Side-chain replacements in a minibinder against bacterial 6,7-dimethyl-8-ribityllumazine synthase

The binder covered one face of a target helix, the strand edge beside it and the loop between them, a surface where exposed hydrophobic side chains lay among charged ones. The target, bacterial 6,7-dimethyl-8-ribityllumazine synthase, is an enzyme of riboflavin biosynthesis. All structures were computed, and every change in binding was a prediction from the modelled interface, not a measurement.

Target sequence: MKDEVRIVSEEELHICIVISTFYKNISERQLENASTILIDKLGVKKSQLRVVECLGSLELPYLINSVCKKFKPDGVVALGCIIEGETSHYEVISNAIFDKLIQISINHDTPITSAVLTVKNQSQAEERSNGGVKDRAIEAALSLVNLINLKKEF

Starting binder: QLEEAIEEAAEQFKKIAEETDNEPIKKIAKAAAKILEEMGKKGDFSPLLFRVLMKREIDKALKESENGEFTEEDANNLLQGVNKLVAQLKKAQ

The predicted pose of the binder on its target:
Amino acid sequence: MKDEVRIVSEEELHICIVISTFYKNISERQLENASTILIDKLGVKKSQLRVVECLGSLELPYLINSVCKKFKPDGVVALGCIIEGETSHYEVISNAIFDKLIQISINHDTPITSAVLTVKNQSQAEERSNGGVKDRAIEAALSLVNLINLKKEF
Amino acid sequence: QLEEAIEEAAEQFKKIAEETDNEPIKKIAKAAAKILEEMGKKGDFSPLLFRVLMKREIDKALKESENGEFTEEDANNLLQGVNKLVAQLKKAQ
Repeated sequence: MKDEVRIVSEEELHICIVISTFYKNISERQLENASTILIDKLGVKKSQLRVVECLGSLELPYLINSVCKKFKPDGVVALGCIIEGETSHYEVISNAIFDKLIQISINHDTPITSAVLTVKNQSQAEERSNGGVKDRAIEAALSLVNLINLKKEF
Repeated sequence: QLEEAIEEAAEQFKKIAEETDNEPIKKIAKAAAKILEEMGKKGDFSPLLFRVLMKREIDKALKESENGEFTEEDANNLLQGVNKLVAQLKKAQ
């Protein structure tokens, strides 16, 4: 019912998915869910997707900035998962990542949406990556295509 | 080396498609070969994306099976084979 967002044009759009694979099973599910929505619902072709991996979530801002510089994509989806440890460093790391992704998006004039999960435990990570209503990768893919379409109007 | 490994894998899937009598497996093998060839031509092959695309094909075949010709056991065996190939291609990178 809320999937009225579509790629309006069949231009040679390029979408980069940059994914942290520290929590491998979560990351693979995120990629599957985002790719499925992009391909099956939003009209993105397999040939329009580029997937770039990194090991940890702290590497995402550097890698996404490099991707924007090198490939000039029409949009980026960031995927990953940060599970809260018993220390407060989790919040600092999470906030730093999100602040930098916003900066990179503005600096490159490139839509960047994020489904980097910041959760307290494995159960929450699974709930937010299971393809259901709380799936952040689906939300990020929908939001990215909407931003790409809106950008064409400016 | 990676390009050669991708081409070899694609040819192996084409051979499987020619030799199997199981229509779902034939269709999956054809899709695998096509995906490997298309992604190999781009020059930035992603083993993880390949795994995702293959899982989509296997799940579709399982959903479309009408008379048990393709079972959950068949799907799991194919996914294990895909995972082994993905590991090999990652090492070639």

The 93-residue helical binder met the target mainly through its third helix and the loop before it. Each design was built on and compared with the baseline, the best sequence up to that point. Replaced residues always belong to the binder.

1. R51→Y/K55→R/R56→H altered the third helix, where R51, K55 and R56 had formed salt bridges with target E28, E32 and D40, respectively. The set likely made the binder much looser than the baseline, and it was dropped. No reliable pose emerged. Giving up the charges at 51 and 56 may have been too costly in this sequence, but no replacement could be singled out.

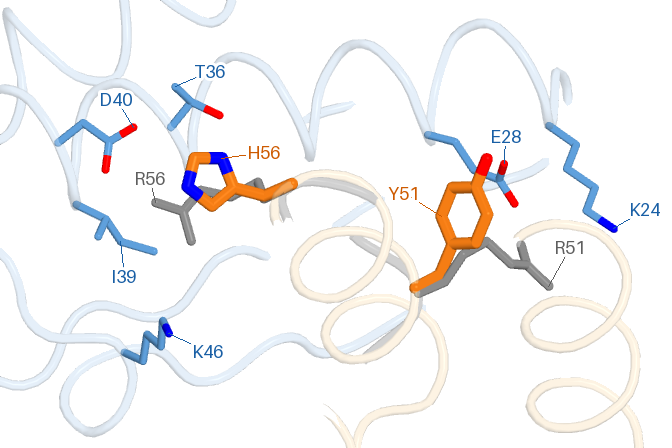
R56→H and R51→Y overlaid on the baseline pose near target E28 and D40, with old side chains gray, new ones orange and target residues blue. In every panel, a dashed line is a polar contact in that particular model; only those that persist from model to model count as bonds in the text.

2. K42→E/K55→Q/E57→G replaced a loop lysine hydrogen-bonded to the backbone of target L49, the lysine paired with target E32, and a glutamate that grazed target K46. For predicted binding, the set was strongly detrimental and was discarded. The binder could not be placed with confidence. Glutamine cannot form a salt bridge and glycine tends to destabilize helices, so either may have contributed, as may the charge reversal at 42.

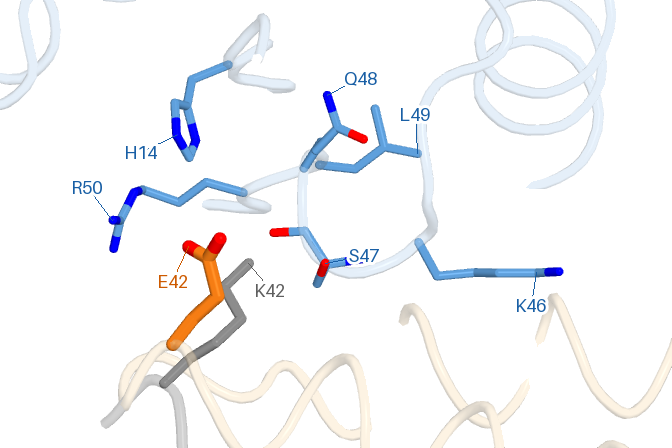
K42→E near target S47, L49 and R50.

3. D44→P/L49→I/K55→L/E57→D touched the loop and the third helix. D44 had paired with target R50, binder L49 had rested on target V51, and K55 and E57 had met target E32 and K46. Once these replacements were introduced, predicted binding became much weaker, and the baseline stood. The pose was uncertain. Proline and leucine could not sustain the salt bridges, and the β-branched isoleucine may have fitted poorly.

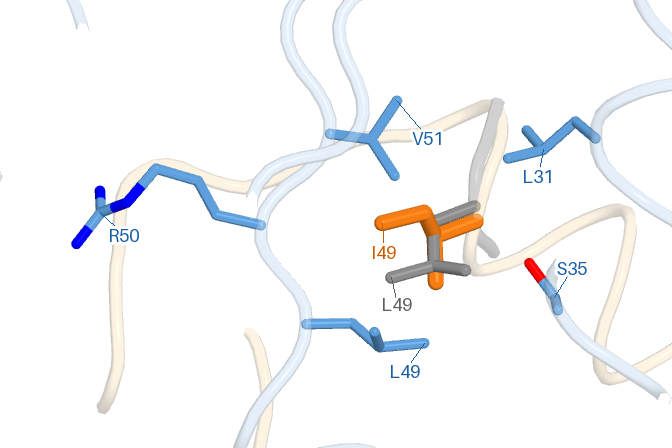
L49→I overlaid on the baseline pose beside target L31 and V51.

4. D44→Y/L49→K/E57→Y again changed the residues facing target R50, V51 and K46, respectively. With this set, the modelled binder appeared to bind far less tightly, and it was not kept. No dependable complex was obtained. One plausible cost was the charged lysine at 49, where leucine had covered a nonpolar patch.

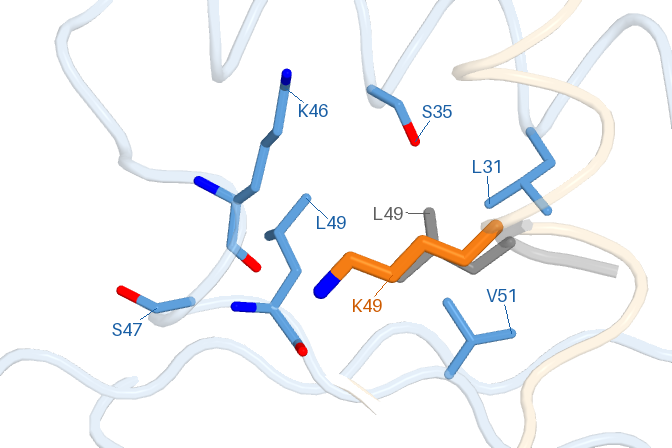
L49→K overlaid on the baseline pose near target L31, K46 and V51.

5. D44→W/L48→N/K90→N replaced the partner of target R50, a leucine lying against target E28, L31 and E53, and a fourth-helix lysine with no lasting target contact. The predicted binding call was a large loss, so the baseline was unchanged. The model settled on no clear pose. The short, polar asparagine probably covered target L31 poorly, although its effect could not be separated from the others.

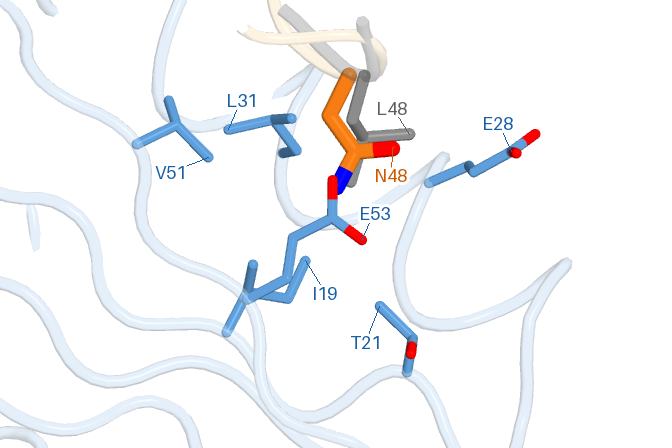
L48→N overlaid on the baseline pose among target E28, L31 and E53.

6. D44→N/R51→L/V52→I/K55→Q changed the residues paired with target R50, E28 and E32, along with V52, which sat on target L31 and E32. The set likely made the binder far looser and was rejected. Its placement was unresolved. Neutralizing so many paired charges together may have been responsible, and the larger isoleucine may have crowded the target helix.

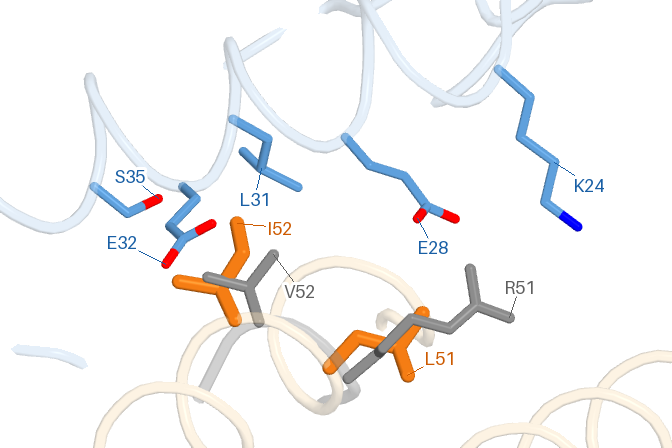
V52→I and R51→L overlaid on the baseline pose near target E28, L31 and E32.

7. K42→Y/L48→F/K55→M put bulky or nonpolar side chains where K42 had reached the backbone of target L49, L48 had lain over target L31, and K55 had paired with target E32. The set was predicted to be highly detrimental to binding and was dropped. No trustworthy pose was found. A rigid ring may not have suited the space at 48, and methionine offered no charge to target E32.

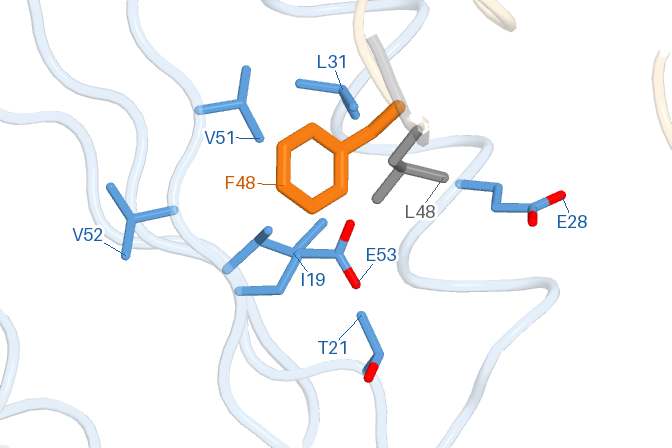
L48→F overlaid on the baseline pose among target T21, E28, L31 and E53.

8. G43→D/D44→H/E66→G changed three loop residues, of which only D44, paired with target R50, had held a steady contact. Once the set was introduced, the binder was predicted to bind more tightly, and it became the baseline. D43 took over the salt bridge, while H44 lay against target R50 and hydrogen-bonded to it and to the backbone of target S47 and L49. G66 made no steady contact. Elsewhere, binder L49 reached target L31 and R56 hydrogen-bonded to target T36, although K55 lost its salt bridge. Moving the acid along by one position apparently preserved the charge pairing while freeing 44 to engage the strand edge.

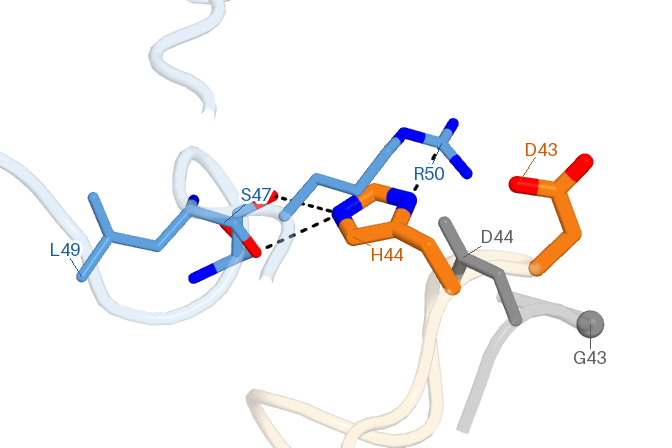
D44→H and G43→D beside target S47, L49 and R50.

9. K42→L/D43→S/S46→G/R51→A replaced residues that had rested on target S47 (K42) and V51 (S46) or paired with target R50 (D43) and E28 (R51). With these replacements, the binder appeared in the model to bind much less tightly, and design 8 remained the baseline. The complex could not be modelled reliably. The smaller side chains at 43, 46 and 51 probably gave up charge pairing and packing with little in return.

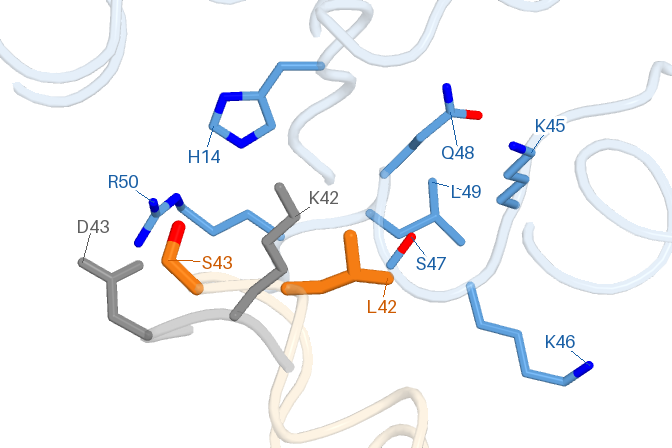
D43→S and K42→L overlaid on the baseline pose near target S47 and R50.

10. K42→G/L48→M/K55→R changed the lysine on target S47, the leucine on target E28, L31 and E53, and a lysine that by now only brushed target E32. The predicted binding call was a gain, and the set was carried forward. M48 kept the leucine's partners and extended to target T21 and S27. R55 formed salt bridges with target E28 and E32, and binder L53 came to rest on target I39. G42 scarcely met target S47, and H44 lost its hydrogen bond to that residue. The flexible methionine probably filled its site better, while arginine's broad charged head could span both glutamates.

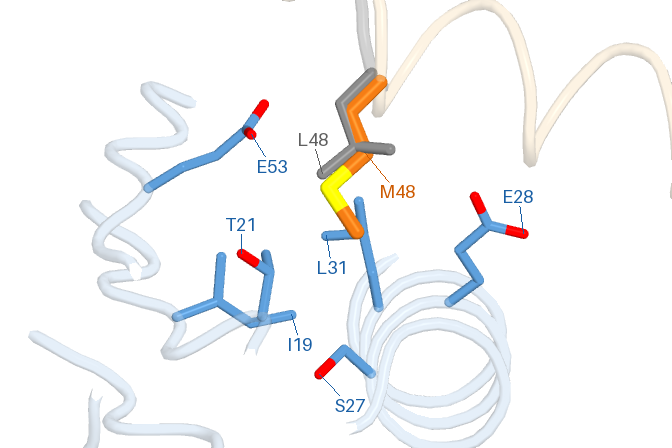
L48→M among target T21, S27, E28, L31 and E53.

11. I35→A/G42→D/H44→D/A92→L replaced a second-helix residue lying on target K46, the glycine near target S47, the histidine on target R50, and a fourth-helix alanine with no steady contact. The set likely made the binder much looser, and design 10 was retained. A35 still touched target K46, whereas D42 and L92 had no steady partner. D44 paired with target R50, but D43 lost that salt bridge, and binder E38 lost its own with target K46. Three consecutive aspartates may have repelled one another and competed for the same arginine.

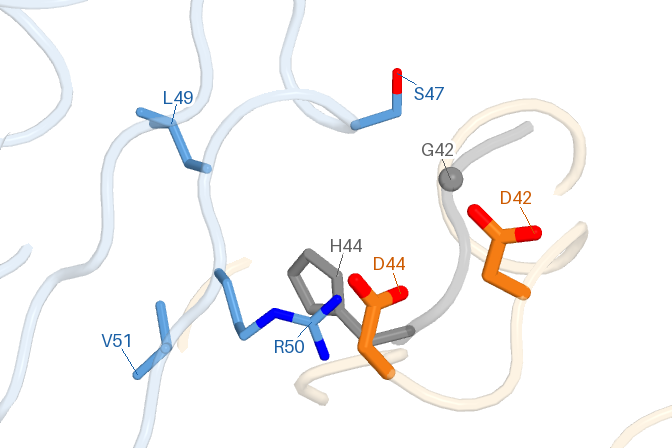
H44→D and G42→D near target S47 and R50.

12. A32→G/K34→D/R51→Y/R56→H changed two second-helix residues without steady target contacts, R51, which paired with target E28, and R56, which bonded to target T36 and D40. For predicted binding, the set was beneficial, and it became the baseline. Y51 lay against target E28, while H56 hydrogen-bonded to target E32 and rested on E32 and T36. R55 added a hydrogen bond to the backbone of target E28. G32 and D34 stayed out of contact, and binder D59 came close to the like-charged target E32. Ring packing apparently compensated for the lost salt bridges. Y51, R55 and H56 had fared badly together in design 1, so their value seemed to depend on the rest of the sequence, perhaps on the remodelled loop and M48.

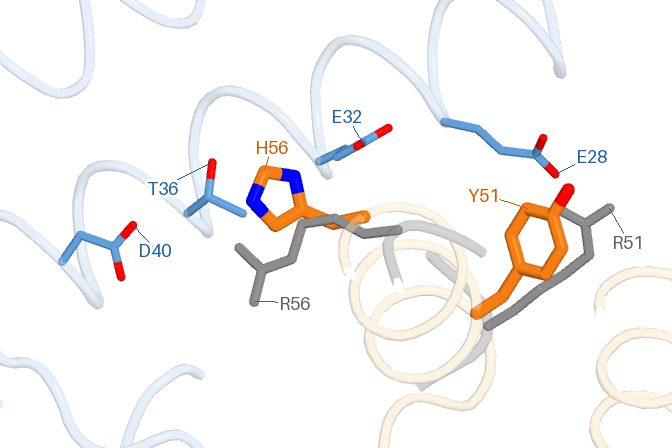
R56→H and R51→Y near target E28, E32, T36 and D40.

13. I35→M/L49→I/R55→K made conservative changes to the isoleucine on target K46, the leucine on target L31, L49 and V51, and the arginine spanning target E28 and E32. Once they were introduced, predicted binding became far weaker, and the set was discarded. M35 preserved its contact, but I49 no longer reached target L31, and K55 held no steady contact at all. In this setting, charge or hydrophobicity alone was probably not enough without the right side-chain shape.

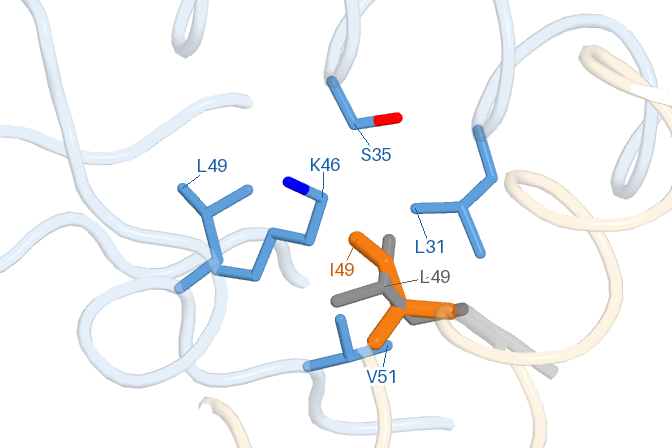
L49→I beside target L31, L49 and V51.

14. D34→I/E38→Q/V52→A replaced an aspartate without steady contacts, the glutamate paired with target K46, and the valine seated on target E28, L31 and E32. With this set, the modelled binder appeared to bind far less tightly, and design 12 stayed the baseline. No convincing pose was produced. Glutamine removed the charge facing target K46, and alanine may have left a gap in the middle of the interface.

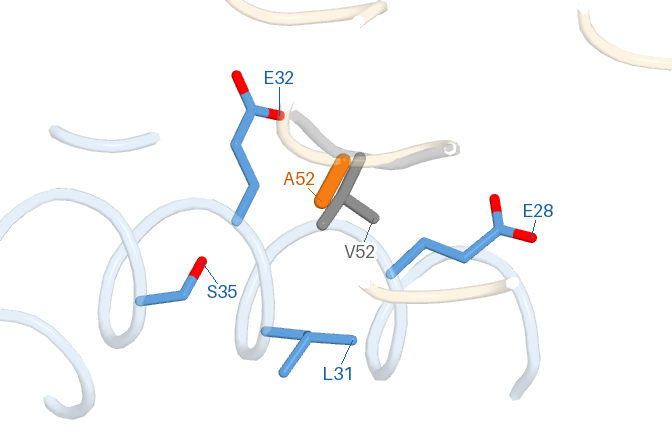
V52→A overlaid on the baseline pose near target E28, L31 and E32.

15. D34→F/H44→N/Y51→F changed the same aspartate, the histidine that lay on target R50 and bonded to the backbone of target L49 and R50, and the tyrosine on target E28. The predicted binding call was a large loss, and the set was not kept. The pose was again uncertain. Asparagine may have lacked histidine's packing surface, but the earlier contacts did not explain what either phenylalanine might have cost.

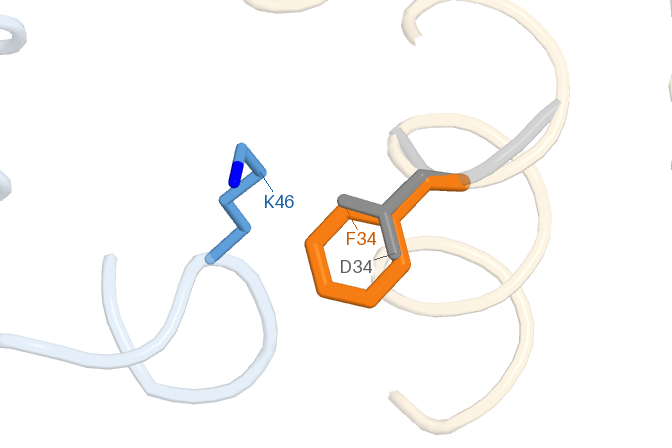
D34→F overlaid on the baseline pose, with target K46 shown.

Design 12, which accumulated the replacements of designs 8, 10 and 12, was the best overall. It was predicted to bind far better than the starting binder, and its interface was modelled with confidence.

Final binder: QLEEAIEEAAEQFKKIAEETDNEPIKKIAKAGADILEEMGKGDHFSPMLFYVLMRHEIDKALKESGNGEFTEEDANNLLQGVNKLVAQLKKAQ

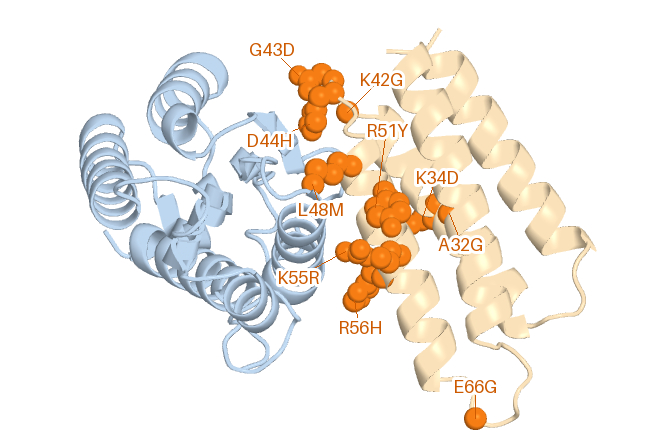
The whole final complex, with the target pale blue, the binder pale orange and side chains that differ from the start as orange spheres.

No replacement was tested alone, so the preferences of this target were inferred from combinations. The predictions favored a hydrophobic center over target L31 and V51, made of a flexible methionine at binder position 48, leucine at 49 and valine at 52. Along the target helix they favored arginine at 55 to span E28 and E32, flanked by tyrosine at 51 and histidine at 56, a trio that helped only after other changes were in place. At the strand edge they favored aspartate at 43 for target R50 and histidine at 44 for the adjoining backbone. Target K46 was held by glutamate at 38, with nonpolar side chains at 35, 39 and 53.

The predictions disfavored sets that put polar residues at 48 or 49, a ring at 48, or isoleucine at 49. They also went against sets that shrank 52, left 55 uncharged, neutralized the acids facing target K46 and R50, or crowded the loop with aspartates.